Fitting a nanobody to a diadenosine hexaphosphate hydrolase

The surface this nanobody covered was a stretch of helix and a pair of neighboring loops, with exposed hydrophobic side chains set among polar ones. It belongs to diadenosine hexaphosphate hydrolase (ATP-forming) from Chloroflexota, and the sequence used may be just one domain of that protein. Every structure here, like every gain, loss or tie, was computed rather than measured.

Target: MNDIGALAMIFDEQGRTLLVHQTYDDCKWAFPGGRVELGEAPWEAAVRETKEETGLEVEIVRLISVYYFSDRETLGFHFLCRVIGGQMRVDGNEISEAAFFEPTQLPTPMTVPARQRLADALANCAQPTLRVYDRVEIIR

Starting nanobody: EVQLQASGGGLVQAGGSLRLSCAASRSIDEFVYLGWYRQAPGKQRELVASIIGDTLKNYPDSVKGRFAISRDNAENTVYLQMNSLKPEDTAVYYCNTLDEVLLSFWGQGTQVTVSS

Predicted complex (target, then binder):
């Protein structure tokens, strides 16, 4: 049975992207998001998780990419989102901080697929980008 | 390997204009991000203009309305048009690109000096 994740990719007016600092595992920087729950669509999960983790209310602009992680049988859905409300406030449990980063000065640690999600969003191709990963490397 | 050559700097009076060029050793269509940064002595490098994809341009408030980034794909060149220059624009200006896997390439800087 495949797990499904959903992420929100948000850019500010200066082209910086919003990342959250996780408190678990390797304490990685990642896009807001998480697991899709029972009875929930991936685009609903991206919106819900962003609100829970950052306090921001977002709307879906478009699907950027879908990744399949064959080693874990997991699908990830990655959406370009626009902020429509809320105020930045981290949840404090799973997320220790949130900040906007320039694409040329990303924080560490991050996974290779997390950085690739940003690259796919920057390319902004007309069709969503599909990728397969058989392992996840961490850039420290 | 990507080589970037920034040029067009120089000395200019306040209120004047300069156009910087950044020539790339391969097609700039291959990059997902094109940017200009500057660094004044004793300060951190800061973004002054970027292009994401083909057309999305970004500027910090300090230069918005005065600076314009553009690209010429046929010439593999990125430009920065700088108008209404101020002494605080004095800095070394660098161009930067990111490829489809976010590998970053930086050019050598070109000095811009704005006299009062």
């Amino acid at each position: 049975m495949n797990d499904i994740g959903a992420l929100a990719m948000i850019f500010d007016e200066q082209g910086r992207t919003l990342l959250v600092h996780q408190t678990y595992d390797d304490c990685k920087w990642a896009f807001p998001g998480g697991r899709v729950e029972l009875g929930e669509a991936p685009w609903e999960a991206a919106v819900r998780e962003t609100k829970e983790e950052t306090g921001l209310e977002v709307e879906i602009v478009r699907l950027i990419s879908v990744y399949y992680f064959s080693d874990r049988e997991t699908l990830g859905f990655h959406f370009l989102c626009r902020v429509i409300g809320g105020q930045m406030r981290v949840d404090g449990n799973e997320i220790s901080e949130a900040a906007f980063f320039e694409p040329t000065q990303l924080p560490t640690p991050m996974t290779v697929p997390a950085r690739q999600r940003l690259a796919d969003a920057l390319a902004n191709c007309a069709q969503p980008t599909l990728r397969v990963y058989d392992r996840v490397e961490i850039i420290r | 390997e990507v080589q970037l050559q920034a040029s067009g700097g120089g000395l200019v009076q306040a209120g004047g204009s300069l156009r910087l060029s950044c020539a790339a050793s391969r097609s700039i269509d291959e990059f997902v991000y094109l940017g200009w940064y500057r660094q004044a002595p004793g300060k951190q490098r800061e973004l002054v203009a970027s292009i994401i994809g083909d057309t999305l341009k970004n500027y910090p408030d300090s230069v918005k309305g005065r600076f314009a980034i553009s690209r010429d794909n046929a010439e593999n060149t990125v430009y920065l048009q700088m108008n209404s220059l101020k002494p605080e624009d004095t800095a070394v200006y660098y161009c930067n690109t990111l490829d489809e896997v976010l590998l970053s390439f930086w050019g050598q800087g070109t000095q811009v000096t704005v006299s009062s």

Residues are numbered sequentially along each chain, not by an antibody scheme. In the starting model, the binder's V32, I52, G53, E100 and L102 lay along the target helix, which includes R115, Q116, L118, A119, L122 and A123. The binder's Y33, Y37 and L98 met the target loop bearing P103 and T104, while its N58 reached Q14 in the other loop. At each step a script altered the incumbent, the best design so far.

The first step combined I28L in CDR1 with L56R in CDR2, where neither original residue had a steady hold on the target. With these changes the complex was predicted to stay about as strong as before, and the starting design remained the incumbent. L28 stayed clear of the target, and R56 only grazed its F11 and D12, perhaps too lightly to matter.

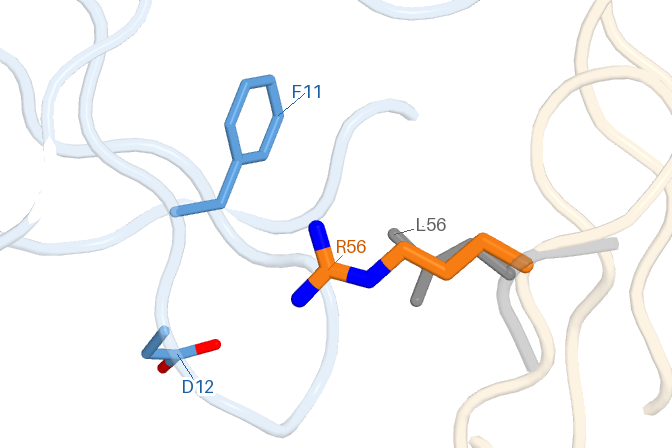
L56R near target F11 and D12, with the old side chain in gray, the new one in orange and target residues in blue. These views use one predicted model apiece and draw its polar contacts as dashes; the discussion ignores those that don't recur across predictions.

Next came L98Q in CDR3, replacing a leucine that rested against the target's P103 and T104. If tested, this variant should come out far behind the incumbent. It could not be placed on the target with confidence, so there were no new contacts to read. A proline ring and a threonine methyl suit a nonpolar partner, and glutamine's amide probably served them poorly.

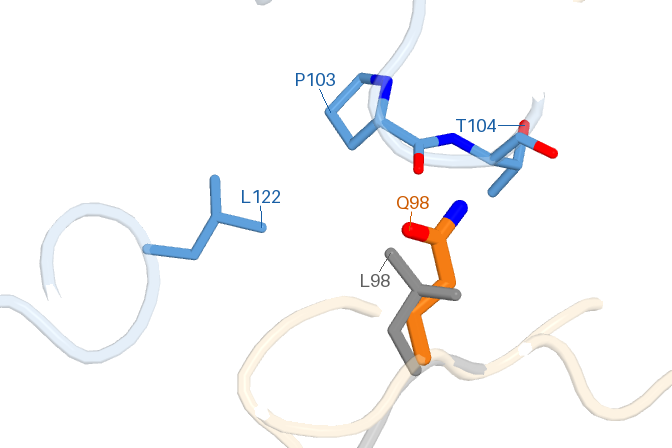
L98Q overlaid on the incumbent's pose, with target P103, T104 and L122.

The third step made I52F and T55G in CDR2. I52 had leaned on the target's L122, while T55 had no lasting contact. The computed verdict was strongly favorable, and the pair became part of the incumbent. F52 kept L122 and also reached the target's F11 and G15. G55 touched nothing steadily, but the binder's D54 now hydrogen-bonded and nestled against target N124, and its N58 gained G15. The larger ring plausibly bridged the helix and the strands beside it, while glycine may have eased the CDR2 turn. This step alone could not divide the credit.

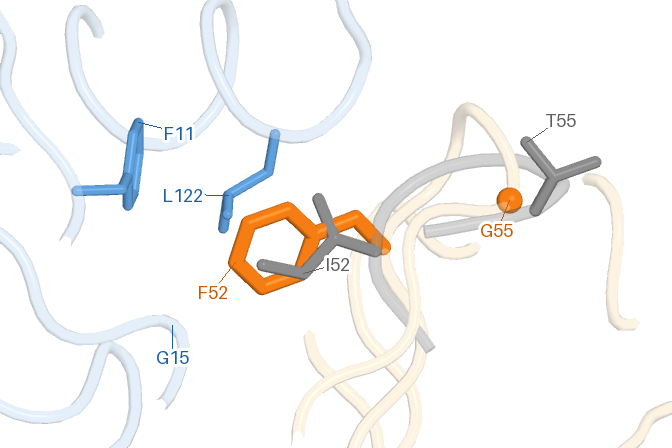
I52F and T55G, with target F11, G15 and L122.

I28L then returned by itself, again at a position off the interface. Owing to this change, the modelled complex strengthened, and it was carried forward. L28 made no steady contact either, so the contacts do not explain the gain. The first step had included both L56R and the older CDR2, so the two results need not conflict.

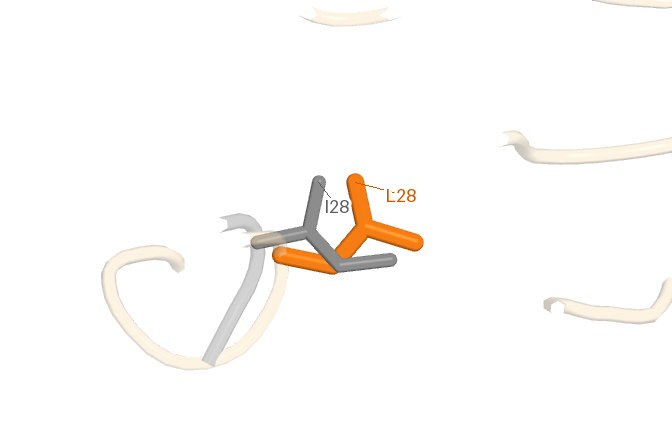
I28L, with no target residue close enough to draw.

The fifth step paired N58T with L98Y. N58 had lain against the target's Q14 and G15, and L98 against its P103 and T104. This design would be expected to trail the incumbent badly, and it yielded no reliable pose. Tyrosine may have been too bulky for the leucine's place, or threonine too short to reach as asparagine did.

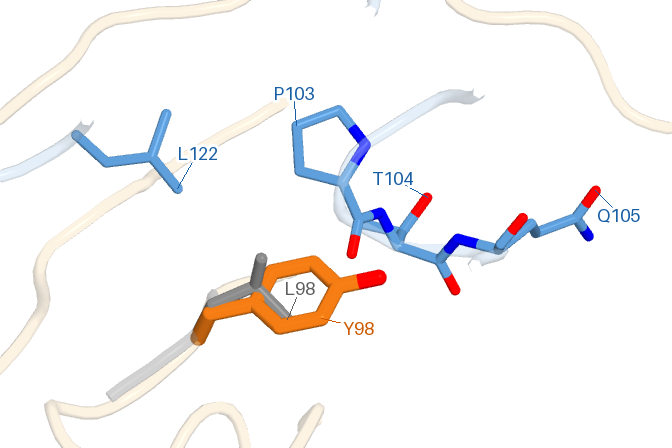
L98Y overlaid on the incumbent's pose, with target P103, T104, Q105 and L122.

L34M altered a CDR1 residue that had no regular contact with the target. The prediction was strongly unfavorable, with no dependable binding arrangement, and L34 stayed. No direct contact accounts for this. The position usually points into a nanobody's core, so methionine might have disturbed the support for neighboring V32 and Y33.

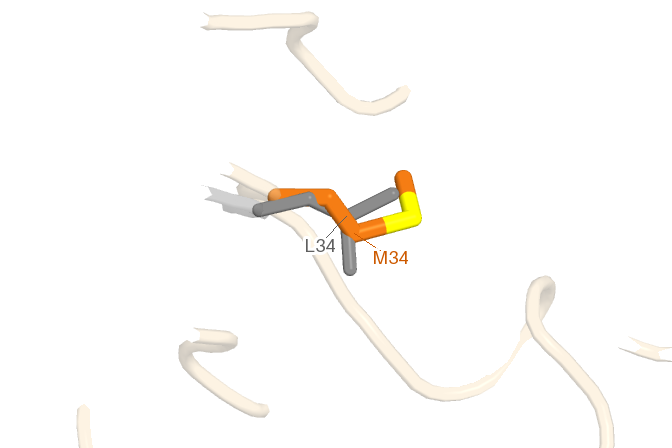
L34M, with no target residue near enough to show.

The seventh step joined D54S to L102R. D54 had hydrogen-bonded to target N124 and, backbone to backbone, to L122. The binder's L102 had sat on R115, L118 and A119 of the helix. Together the changes weakened the predicted complex greatly, leaving its pose uncertain. Arginine would bring a positive charge to a largely nonpolar patch beside R115, and serine might fall short of N124. Either could have been responsible.

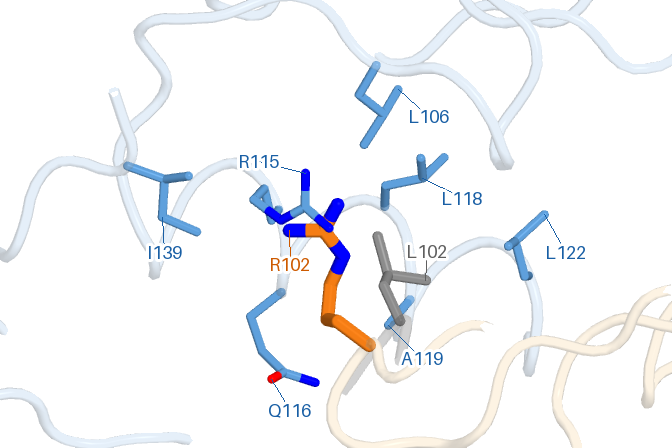
L102R overlaid on the incumbent's pose, with target residues including R115, L118 and A119.

F52I and L98T followed, replacing the ring that spanned target F11, G15 and L122 and the leucine on P103 and T104. In a test, this pair should fall well short of the incumbent. No trustworthy pose emerged. Both replacements were smaller, so nonpolar coverage probably thinned at two sites at once.

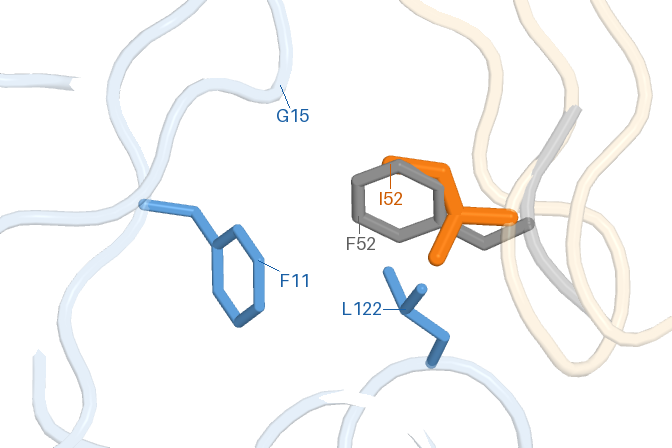
F52I overlaid on the incumbent's pose, with target F11, G15 and L122.

The ninth step made Y33M and F52S. In the incumbent, Y33 touched target P103, T104 and L122, and F52 covered F11, G15 and the same L122. The computed effect was very unfavorable, and the binder found no convincing position. Removing both rings likely left L122 poorly covered, though their shares could not be separated.

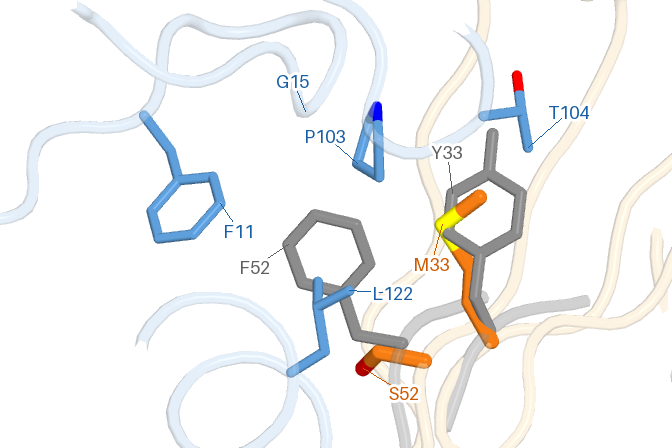
Y33M and F52S, with target F11, G15, P103, T104 and L122.

Y33K came next, with L102F. These replaced the tyrosine linking the target's P103 loop to L122 and the leucine lying on R115, L118 and A119. As a result of the pair, predicted binding dropped sharply, and the pose was again unresolved. Lysine lacks a flat face to lay against proline, and phenylalanine, although hydrophobic, may have crowded the helix.

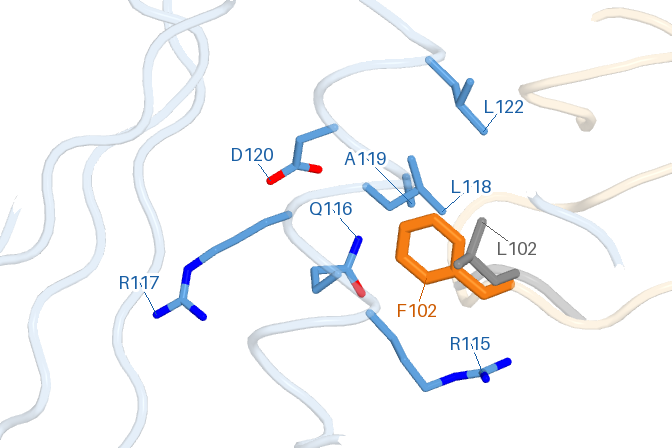
L102F overlaid on the incumbent's pose, with target residues including R115, L118, A119 and L122.

The eleventh step combined Y33N, at that same tyrosine, with E100M, whose glutamate had formed a backbone hydrogen bond with target Q116. This variant was expected to finish far behind the incumbent, and it could not be positioned reliably. A backbone bond can in principle survive a side-chain swap, so the lost ring is a reasonable suspect, but E100M was not cleared.

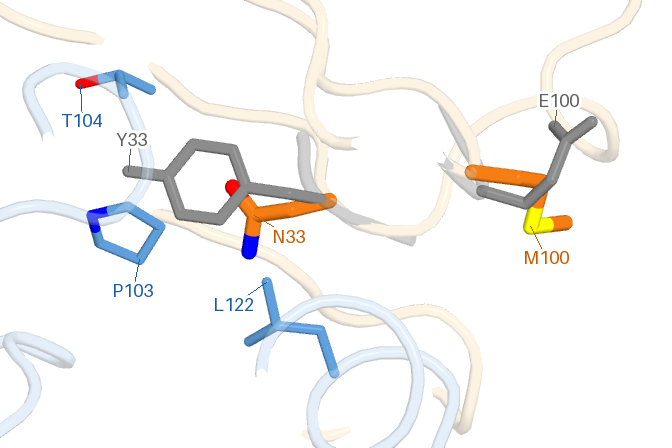
Y33N and E100M, with target P103, T104 and L122.

L103E changed a leucine in the binder's CDR3 that made no consistent target contact. The prediction was favorable, and the change joined the incumbent. E103 made no such contact either, leaving the gain unexplained at the interface. One possibility is that a charged side chain suited a solvent-facing position better than a greasy one.

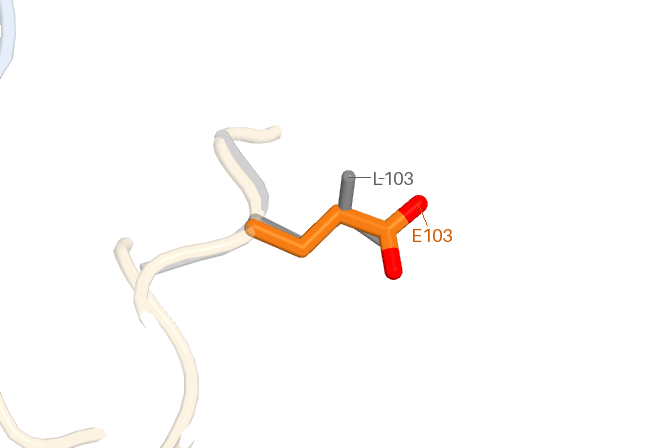
The binder's L103E, with no target residue within drawing range.

The thirteenth step tried F52I alone, removing the ring from target F11, G15 and L122. Through this single change, the modelled complex became much weaker, so F52 stayed. Isoleucine retained only L122. The binder's D54 lost its backbone bond to L122 and its packing against N124, and a salt bridge that the incumbent had between framework K64 and target E13 disappeared. Since G55 was still present, this isolated the value of phenylalanine, which apparently both filled the site and helped seat the residues around it.

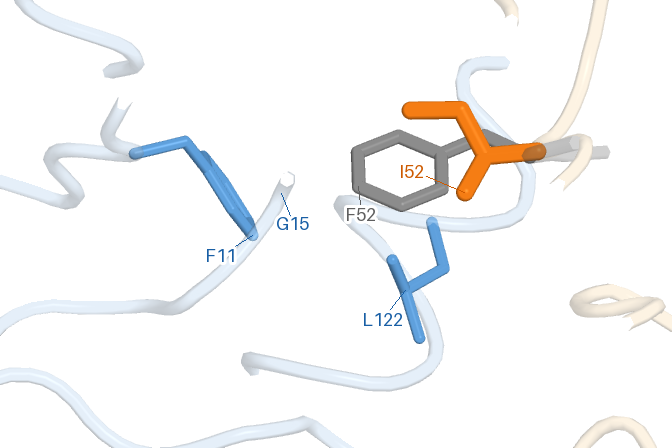
F52I, with target F11, G15 and L122.

Y33R was then paired with Y59G. Y33 had been in contact with target P103, T104 and L122, whereas Y59 in CDR2 only brushed E13 and Q14. Put to the test, this design should lag far behind the incumbent. R33 formed a salt bridge with target E102 but gave up the tyrosine's packing, and G59 just skimmed E13. The binder's Y37 shifted its packing from T104 to E102, its F52 lost G15, and its D54 lost the backbone bond to L122. The new charge pair seemingly could not offset all this, although glycine may also have loosened CDR2.

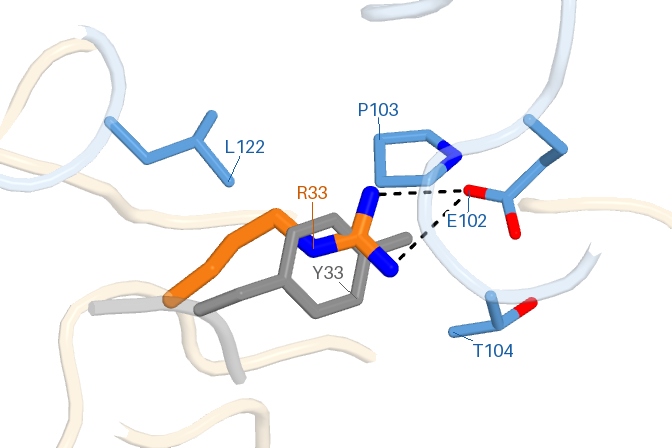
Y33R, with target E102, P103, T104 and L122.

The fifteenth step made V32L and Y59W. V32 had rested on target L122 and A123, and Y59 had been at the fringe of E13 and Q14. The computed outcome was strongly unfavorable, and neither change was kept. L32 added target A119, W59 remained peripheral, and the binder's Y37 gained packing on target E102. However, the K64 salt bridge to E13 and the E100 backbone bond to Q116 both vanished. The extra bulk may have nudged the binder out of register, trading polar anchors for a little more packing.

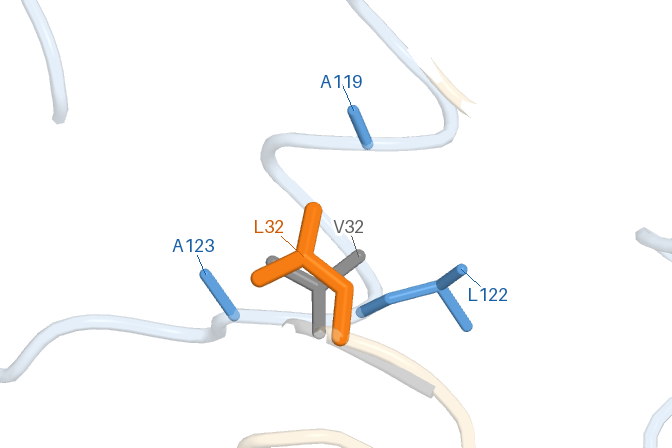
V32L, with target A119, L122 and A123.

The best design overall was the incumbent from step twelve, carrying I28L, I52F, T55G and L103E. It was predicted to bind far better than the start, with a confidently modelled interface.

Final nanobody: EVQLQASGGGLVQAGGSLRLSCAASRSLDEFVYLGWYRQAPGKQRELVASIFGDGLKNYPDSVKGRFAISRDNAENTVYLQMNSLKPEDTAVYYCNTLDEVLESFWGQGTQVTVSS

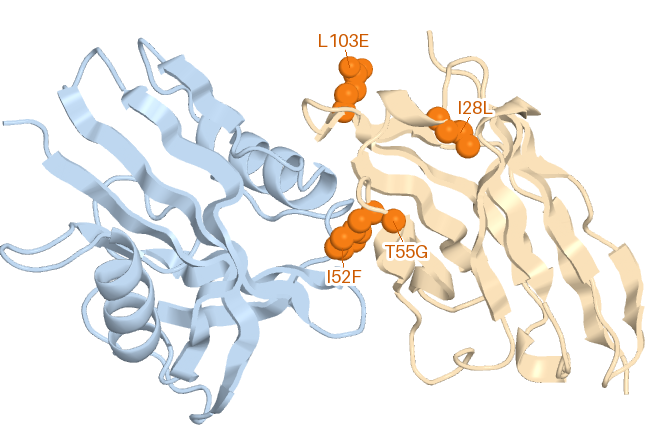
The whole final complex, with the target in pale blue, the binder in pale orange and side chains that differ from the start as orange spheres.

For this target, the predictions favor close nonpolar packing around its L122. The best-supported choices are phenylalanine at binder position 52, reaching to target F11 and G15, and leucine at 98, against P103 and T104. They also favor keeping the binder's Y33 between that loop and the helix, with its compact V32 and L102 on the helix itself, though these were only changed alongside other residues.

Polar contacts border that core. The binder's G53 and D54 bond to the L122 backbone, D54 to N124, Y37 to target E102 and T104, and E100 to Q116, while K64 pairs with E13 and N58 lies on Q14 and G15. Away from the interface, the models prefer binder L28, L34 and E103. They argue against shrinking F52 or making L98 polar and, less firmly, against trading Y33's ring for a charge or adding bulk where the binder already fits.